# A helical minibinder against a Rhodococcus VOC family protein

The starting design is a 73-residue minibinder that lays its second and third helices against a mostly helical patch of its target, a VOC family protein from Rhodococcus. Every structure and binding outcome described here is a computed prediction, and none has been measured.

Target: MKPSRVNAVVAVVDVDVDVAWYTTFFGRPADRHLPDLAEWRITGDVALQLVLDPYGAGSSMVALEVDGMVGVLADLEHHDIIPETIIDGTATITDPAGNRVRITALNP

Starting design: GFEEISEEIKETFQEEKEALKKMNLEERFKVYRKIKEKFLKKGKKEGISKDKVKQATTDQFVEVMAEIAEEEQ

Structure prediction before any mutation:
């Protein structure tokens, strides 16, 4: 088993609703936006995907490591994306489908 | 007006700077939210744009946190 790429898959009930939210979250439009899928490419080998999956919606969790965490979190809160918790340097945010996005500092 | 509130926001964050140095990330964001709520209420009473007050508060919080990070190097 030798994959060349990996994707973080986030299950949602309404792709367009979550696309709007993640556009604000990432501060840029999706790289791909289809009726049942949206994608933000993080690196050449890693992407975050929203997938229409009402069965799995709300059960996904993604962990993101960022540079300049204070600035990232302050910008998110400026746009009314407020973490539910900030515990031990981890901010946890809930998307519109109920999925969890965890944010930590890349270099604490 | 806005220039007065903007100056008060700056002064408030500068007054909190030494306390913020001793706080963890969660505590720092609680201070940020308390200050933001205070000045959003004051700005509303004075007829000042909510977006301007939000932007000024965010800018000063990021500024004071950057100053703290630089001083700890």
């Amino acid at each position: 088993m030798k994959p060349s790429r990996v994707n973080a898959v986030v299950a949602v009930v309404d792709v367009d609703v979550d696309v709007a939210w993640y556009t604000t979250f990432f501060g840029r439009p999706a790289d791909r936006h289809l009726p049942d899928l949206a994608e933000w490419r993080i690196t050449g080998d890693v992407a975050l995907q929203l997938v229409l999956d009402p069965y799995g919606a709300g059960s996904s969790m993604v962990a993101l490591e960022v540079d300049g965490m204070v600035g990232v979190l302050a910008d998110l809160e400026h746009h009314d994306i407020i973490p539910e918790t900030i515990i031990d340097g981890t901010a946890t945010i809930t998307d519109p489908a109920g999925n969890r996005v965890r944010i930590t500092a890349l270099n604490p | 007006g806005f220039e007065e509130i903007s100056e008060e926001i700056k002064e408030t964050f500068q007054e909190e700077k030494e306390a913020l140095k001793k706080m963890n990330l969660e505590e720092r964001f609680k201070v940020y939210r308390k200050i933001k709520e205070k000045f959003l209420k004051k700005g509303k009473k004075e007829g000042i744009s909510k977006d301007k007050v939000k932007q000024a508060t965010t800018d000063q919080f990021v500024e004071v946190m950057a100053e703290i990070a630089e001083e700890e190097q």

From the binder's second helix, L25 rests on the target's M69 and I86, E26 on I86, and F29 on L73, A74, E77 and I86. Binder Y32 lies against target E77, with which R33 forms a salt bridge. From the third helix, K54, Q55 and T58 gather around target H78, while F61 and M65 cover V70.

Each variant is made from the best design so far, called the parent, and compared with it. Throughout, the target residues named lie between 69 and 86, and all lower numbers belong to the binder.

## Around target E77 and H78

The first variant changes K to M at position 36, K to E at 44 and T to I at 58. In the parent, K36 grazes target E77, K44 makes no lasting contact, and T58 touches A74 and hydrogen-bonds to H78. The predicted verdict is reduced binding, and the parent stays. I58 lies against A74 and H78 but has no hydroxyl to offer, and neither M36 nor E40's neighbor in the helix, E44, engages the target. Binder Y32 leaves E77, and K54 loses its hydrogen bond to the H78 backbone and its salt bridge to D80. The loss of these polar links may explain the decline.

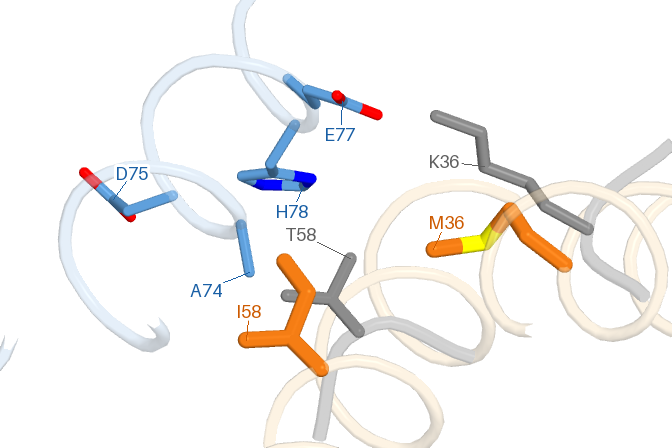
T to I at 58 and K to M at 36 near target A74, D75, E77 and H78, with old side chains gray, new ones orange and target residues blue. In every panel, a dashed line is a polar contact in that particular model; the description keeps to bonds found in a majority of the models.

Next come E to M at position 26, which rests on target I86, and Q to M at 55, which touches and hydrogen-bonds to H78. Should the binder carry both, its predicted affinity falls sharply, so neither is kept. The variant has no reliable placement on the target. Methionine is a poor substitute for glutamine's hydrogen-bonding amide, but either change could be responsible.

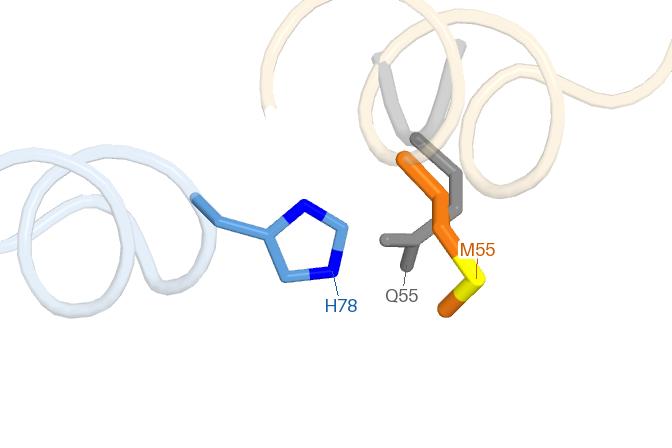
Q to M at 55 beside target H78.

Another variant combines Y to R at position 32, R to F at 33 and T to M at 58. The first two old residues contact target E77, and the third contacts A74 and H78. One would expect this variant to bind far more weakly than the parent, and it is set aside. Its position on the target is uncertain. F33 cannot form a salt bridge and M58 lacks a hydroxyl, so there are several possible causes.

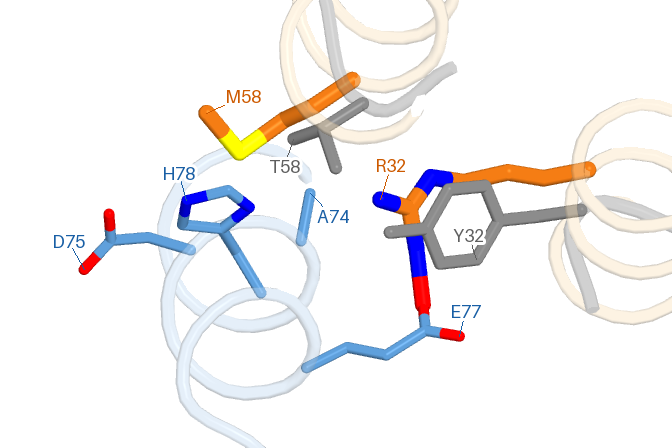
Y to R at 32 and T to M at 58 near target A74, D75, E77 and H78.

## The hydrophobic patch and its polar edge

E to G at position 26 is paired with F to P at 29. E26 touches target I86, while F29 spans L73, A74, E77 and I86. For this binder, the pair is predicted to hinder binding severely and is dropped. No dependable complex emerges. Glycine and proline both tend to destabilize helices, and removing the phenyl ring probably leaves the hydrophobic patch uncovered.

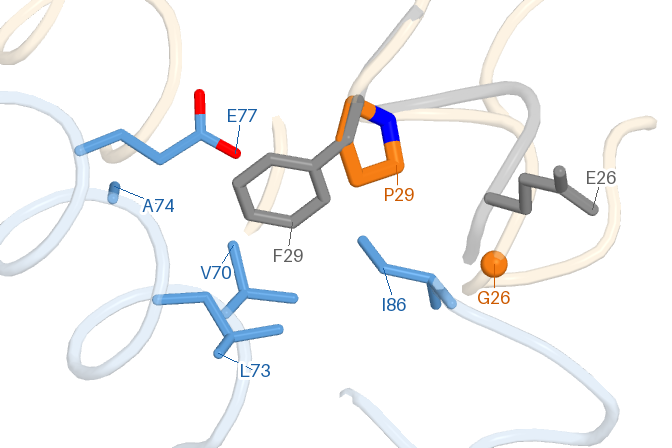
F to P at 29 and E to G at 26, laid onto the parent's pose, with target V70, L73, A74, E77 and I86.

The same phenylalanine is varied by F to W at position 29, together with Q to N at 55, the hydrogen-bond partner of target H78. The computed verdict is greatly reduced binding, which leaves the parent in place. The binding mode is unresolved. Tryptophan may be too bulky for the space, or asparagine too short to reach H78.

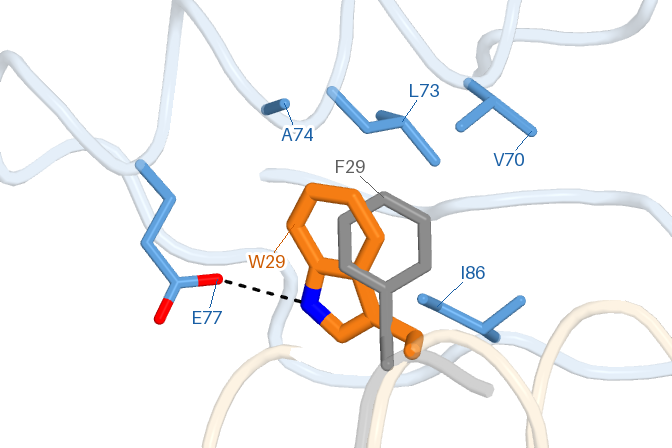
F to W at 29 among target V70, L73, A74, E77 and I86.

On the third helix, K to R at position 54 accompanies F to M at 61. K54 leans on target H78, hydrogen-bonds to its backbone and pairs with D80, while F61 covers V70. Should the binder carry these changes, its modelled affinity drops steeply, and they go no further. There is no trustworthy structure to inspect. Although charge and hydrophobicity are preserved, the shape of one or both original side chains may matter.

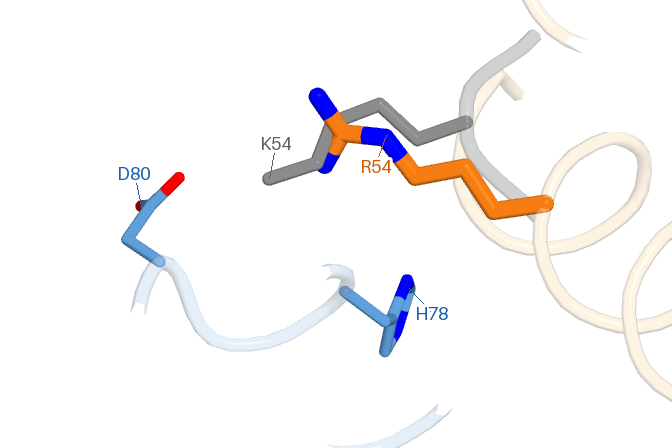
K to R at 54 near target H78 and D80.

## Side chains facing target E77 and H78

K to Y at position 36 replaces a glancing contact with target E77, and Q to S at 55 replaces a hydrogen-bond partner of H78. One would expect the variant to bind much more weakly, so the parent is retained. The binder finds no settled position. Serine may fall short of H78, and tyrosine adds bulk while removing a positive charge near E77, but the effects cannot be separated.

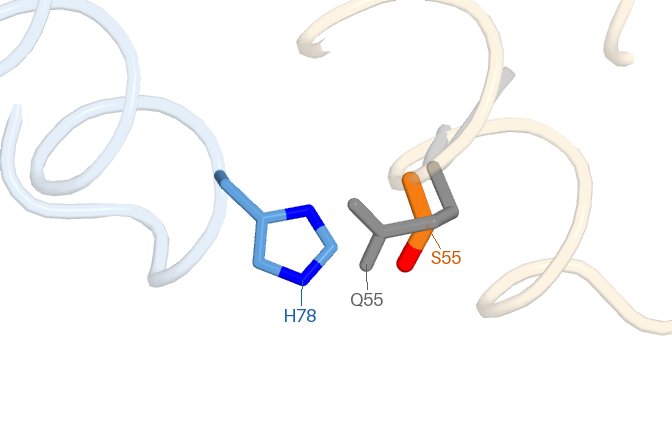
Q to S at 55 beside target H78.

Y to R at position 32 returns, now with M to L at 65. In the parent, Y32 lies against target E77 and M65 against V70. For this binder, the combination is predicted to hinder binding and is not adopted. The modelled complex is too uncertain to explain why. Branched leucine might fit V70 less well than flexible methionine, though neither change is tested alone.

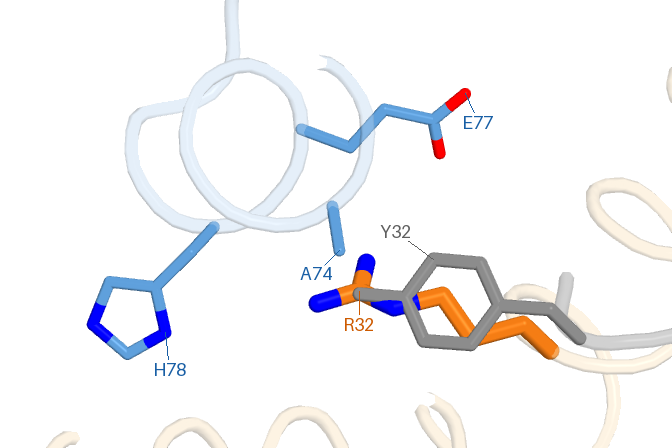
Y to R at 32 near target A74, E77 and H78.

The following variant has Y to H at position 32, beside target E77, and K to M at 54, the link to H78 and D80. The predicted verdict is reduced binding, and the parent stands. H32 only brushes E77, and M54 still touches H78 but forms neither the backbone hydrogen bond nor the salt bridge. Binder K36 gains a salt bridge to E77, while L25 leaves M69, F29 leaves E77 and Q55 loses its hydrogen bond to H78. The new charge pair apparently cannot offset these losses.

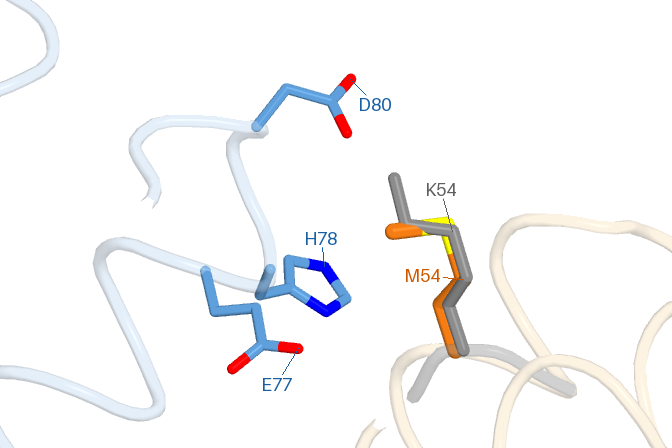
K to M at 54 near target E77, H78 and D80.

D to E at position 51 is tried with Q to T at 55. D51 has no lasting contact, whereas Q55 touches and hydrogen-bonds to target H78. Should the binder carry both, its predicted affinity rises, and this variant becomes the parent. E51 now hydrogen-bonds to H78, which T55 only skims. Glutamate's extra methylene plausibly lets it take over from one helical turn away, with the smaller threonine perhaps making room. The gain belongs to the pair.

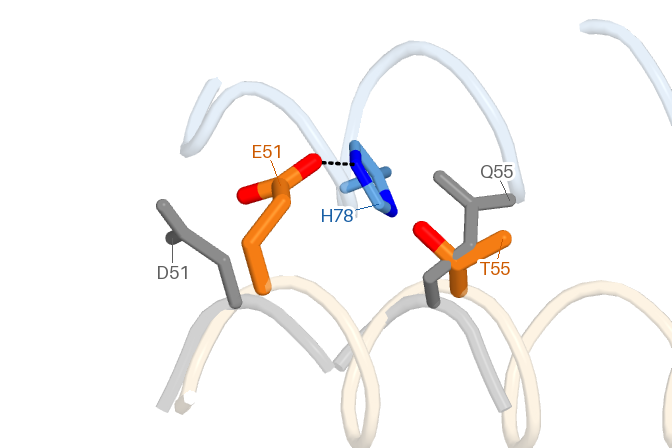
Q to T at 55 and D to E at 51 beside target H78.

## The interface and its surroundings

E to A at position 7, R to Q at 28 and T to A at 57 alter one residue in each helix, none in sustained contact with the target. One would expect this variant to bind more tightly than the parent, and all three changes are carried forward. The new residues also stay clear of the target, so contacts do not explain the gain. Alanine favors helices and may help steady the fold.

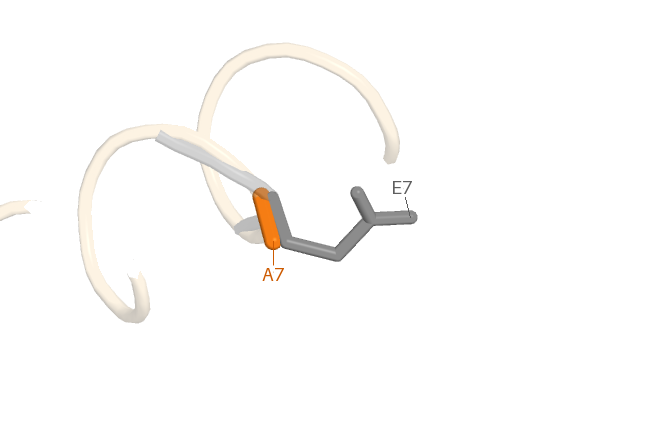
E to A at 7, with no target residue close enough to be drawn.

K to E at position 30, which has no regular target partner, comes with T to I at 58, which touches target A74 and hydrogen-bonds to H78. For this binder, the pair is predicted to hinder binding strongly and is discarded. E30 does not engage the target. I58 touches A74 and H78 without the hydrogen bond, and binder K54 again loses its bond to the H78 backbone. Both variants with I58 show this pattern, suggesting that threonine helps organize the site, although the charge reversal at 30 could also contribute.

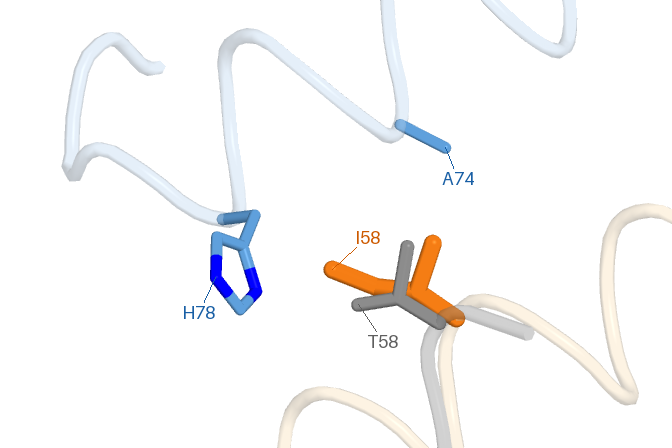
T to I at 58 against target A74 and H78.

## From target E77 to the patch at M69 and V70

Y to H at position 32 and K to R at 36 alter residues that rest on and graze target E77, respectively, while F to D at 61 alters the cover over V70. The computed verdict is much reduced binding, and the parent is unchanged. No credible arrangement of the complex results. Placing a charged aspartate against valine is the likeliest liability, since it would shed water without gaining a polar partner.

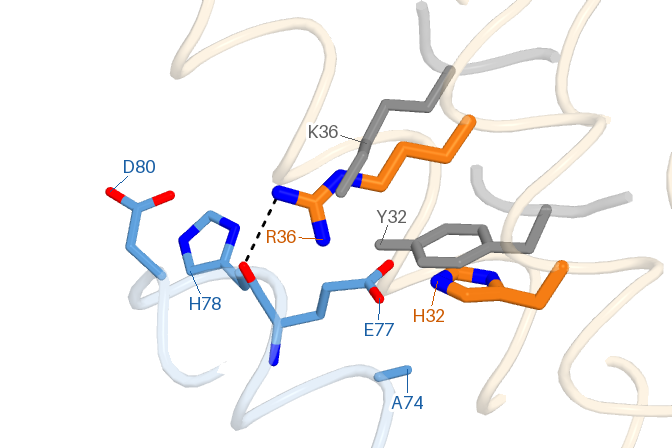
K to R at 36 and Y to H at 32 near target A74, E77, H78 and D80.

F to Y at position 29 is combined with E to L at 51. In this parent, F29 touches target V70 as well as L73, A74, E77 and I86, and E51 hydrogen-bonds to H78. Should the binder carry these changes, its expected affinity falls a long way, so both are left behind. The docking is uncertain. Leucine cannot supply the hydrogen bond, and tyrosine may push a hydroxyl into nonpolar surroundings.

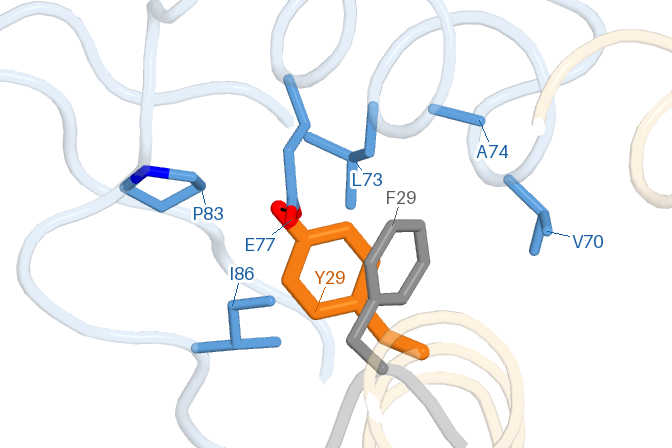
F to Y at 29 among target V70, L73, A74, E77, P83 and I86.

Another variant brings I to V at position 9, Y to L at 32 and L to E at 40. Of the old residues, only Y32 holds a target contact, with E77. One would expect the variant to bind more weakly, and it is not kept. L32 scarcely reaches E77, and V9 and E40 remain off the interface. Binder T58 loses its hydrogen bond to H78, and F61 leaves V70. These losses on the third helix may reflect a shift in how the binder folds or sits.

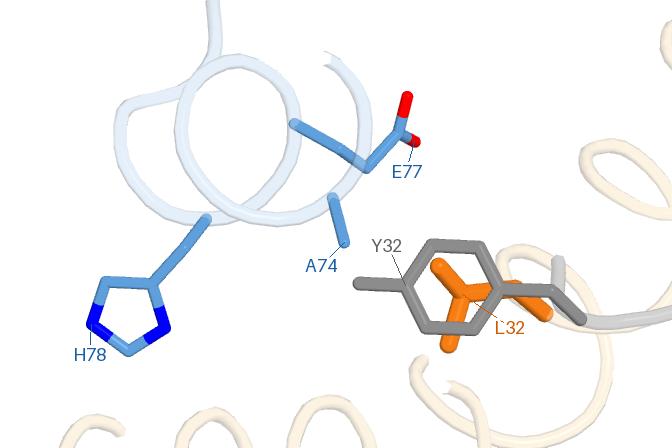
Y to L at 32 near target A74, E77 and H78.

L to A at position 25 and Y to S at 32 shorten side chains that rest on the target, the first on M69 and I86 and the second on E77. For this binder, the pair is predicted to hinder binding greatly, and the parent remains. A25 keeps only I86, S32 has no lasting partner, and binder F61 comes away from V70. The small side chains probably leave too much of the site uncovered.

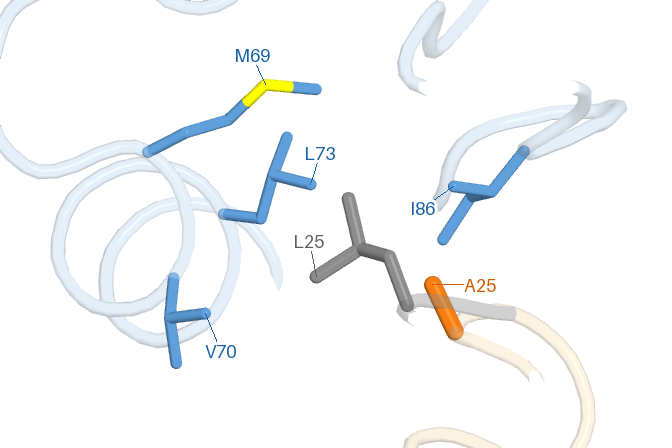
L to A at 25 near target M69, V70, L73 and I86.

## The A74 and E77 face of the target helix

Y to R at position 32 is now paired with K to N at 36, replacing the ring against target E77 and the lysine that grazes it. The predicted verdict is improved binding, and this variant becomes the parent. R32 forms a salt bridge with E77, lies against A74 and hydrogen-bonds to its backbone, while N36 stays off the target. Binder T58 shifts its packing from A74 to H78, and F61 gains A74.

Arginine's length and charge seem well suited to this spot, and removing the nearby lysine may ease repulsion. Yet both earlier variants with R32 fared worse than their parent, so any benefit appears to depend on the accompanying residues.

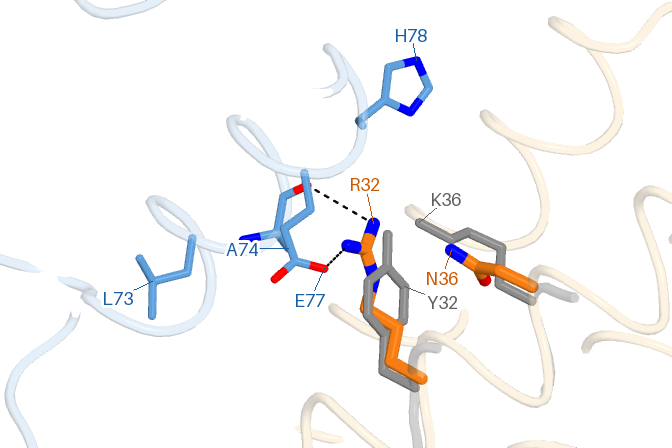
Y to R at 32 and K to N at 36 near target L73, A74, E77 and H78.

R to L at position 32 comes with F to Y at 39 and T to Q at 55. R32 holds target A74 and E77, F39 has no persistent contact, and T55 skims H78. Should the binder carry these changes, its predicted affinity falls markedly, and the parent is kept. L32 touches E77 without arginine's polar bonds, Q55 rests on H78, and Y39 stays off the interface. Binder T58 regains A74 but loses its hydrogen bond to H78, while L25 leaves M69 and F29 leaves E77. Simple packing appears to be a poor substitute for the lost polar interactions.

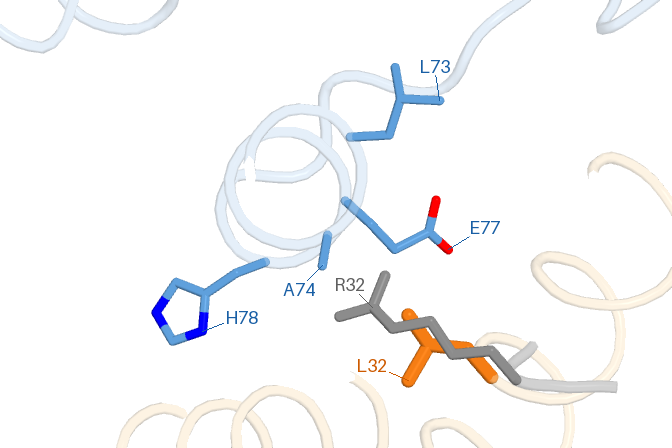
R to L at 32 near target L73, A74, E77 and H78.

## What the target asks of a binder

The best design overall carries A7, Q28, R32, N36, E51, T55 and A57 in place of the starting residues. It is predicted to bind far better than the starting design, and its interface is modelled with confidence.

Final design: GFEEISAEIKETFQEEKEALKKMNLEEQFKVRRKINEKFLKKGKKEGISKEKVKTAATDQFVEVMAEIAEEEQ

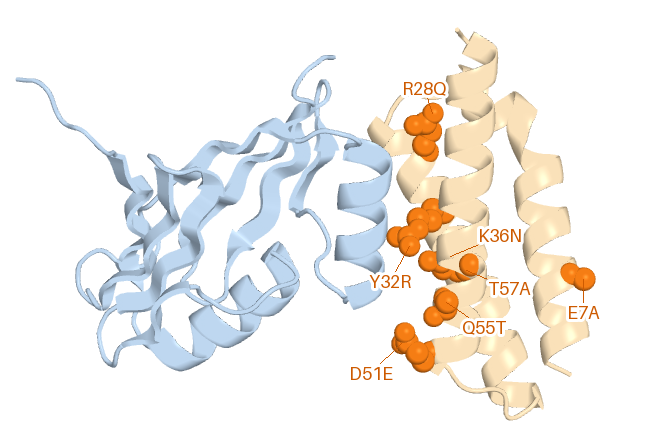
The final complex, with the target pale blue, the binder pale orange and side chains that differ from the start as orange spheres.

The predictions favor full hydrophobic coverage of target M69, V70, L73, A74 and I86. Binder F29 sits at the center, with L25 over M69, L73 and I86, F61 over V70 and A74, and M65 over V70. E26 borders the patch at I86.

Beside this patch, they favor matched polar partners. Arginines at binder positions 32 and 33 pair with target E77, and R32 also bonds to the A74 backbone, with a neutral asparagine nearby at 36. Target H78 forms hydrogen bonds with a glutamate at 51, alongside a small threonine at 55, and with a threonine at 58. A lysine at 54 links the H78 backbone to D80.

The predictions disfavor replacing these polar residues with hydrophobic ones, shrinking L25, putting a charge at 61 or introducing helix breakers at the interface. Even aromatic replacements for F29 appear only in much poorer variants. Because every variant combines several changes, these preferences are best supported as combinations and are less certain for any single position.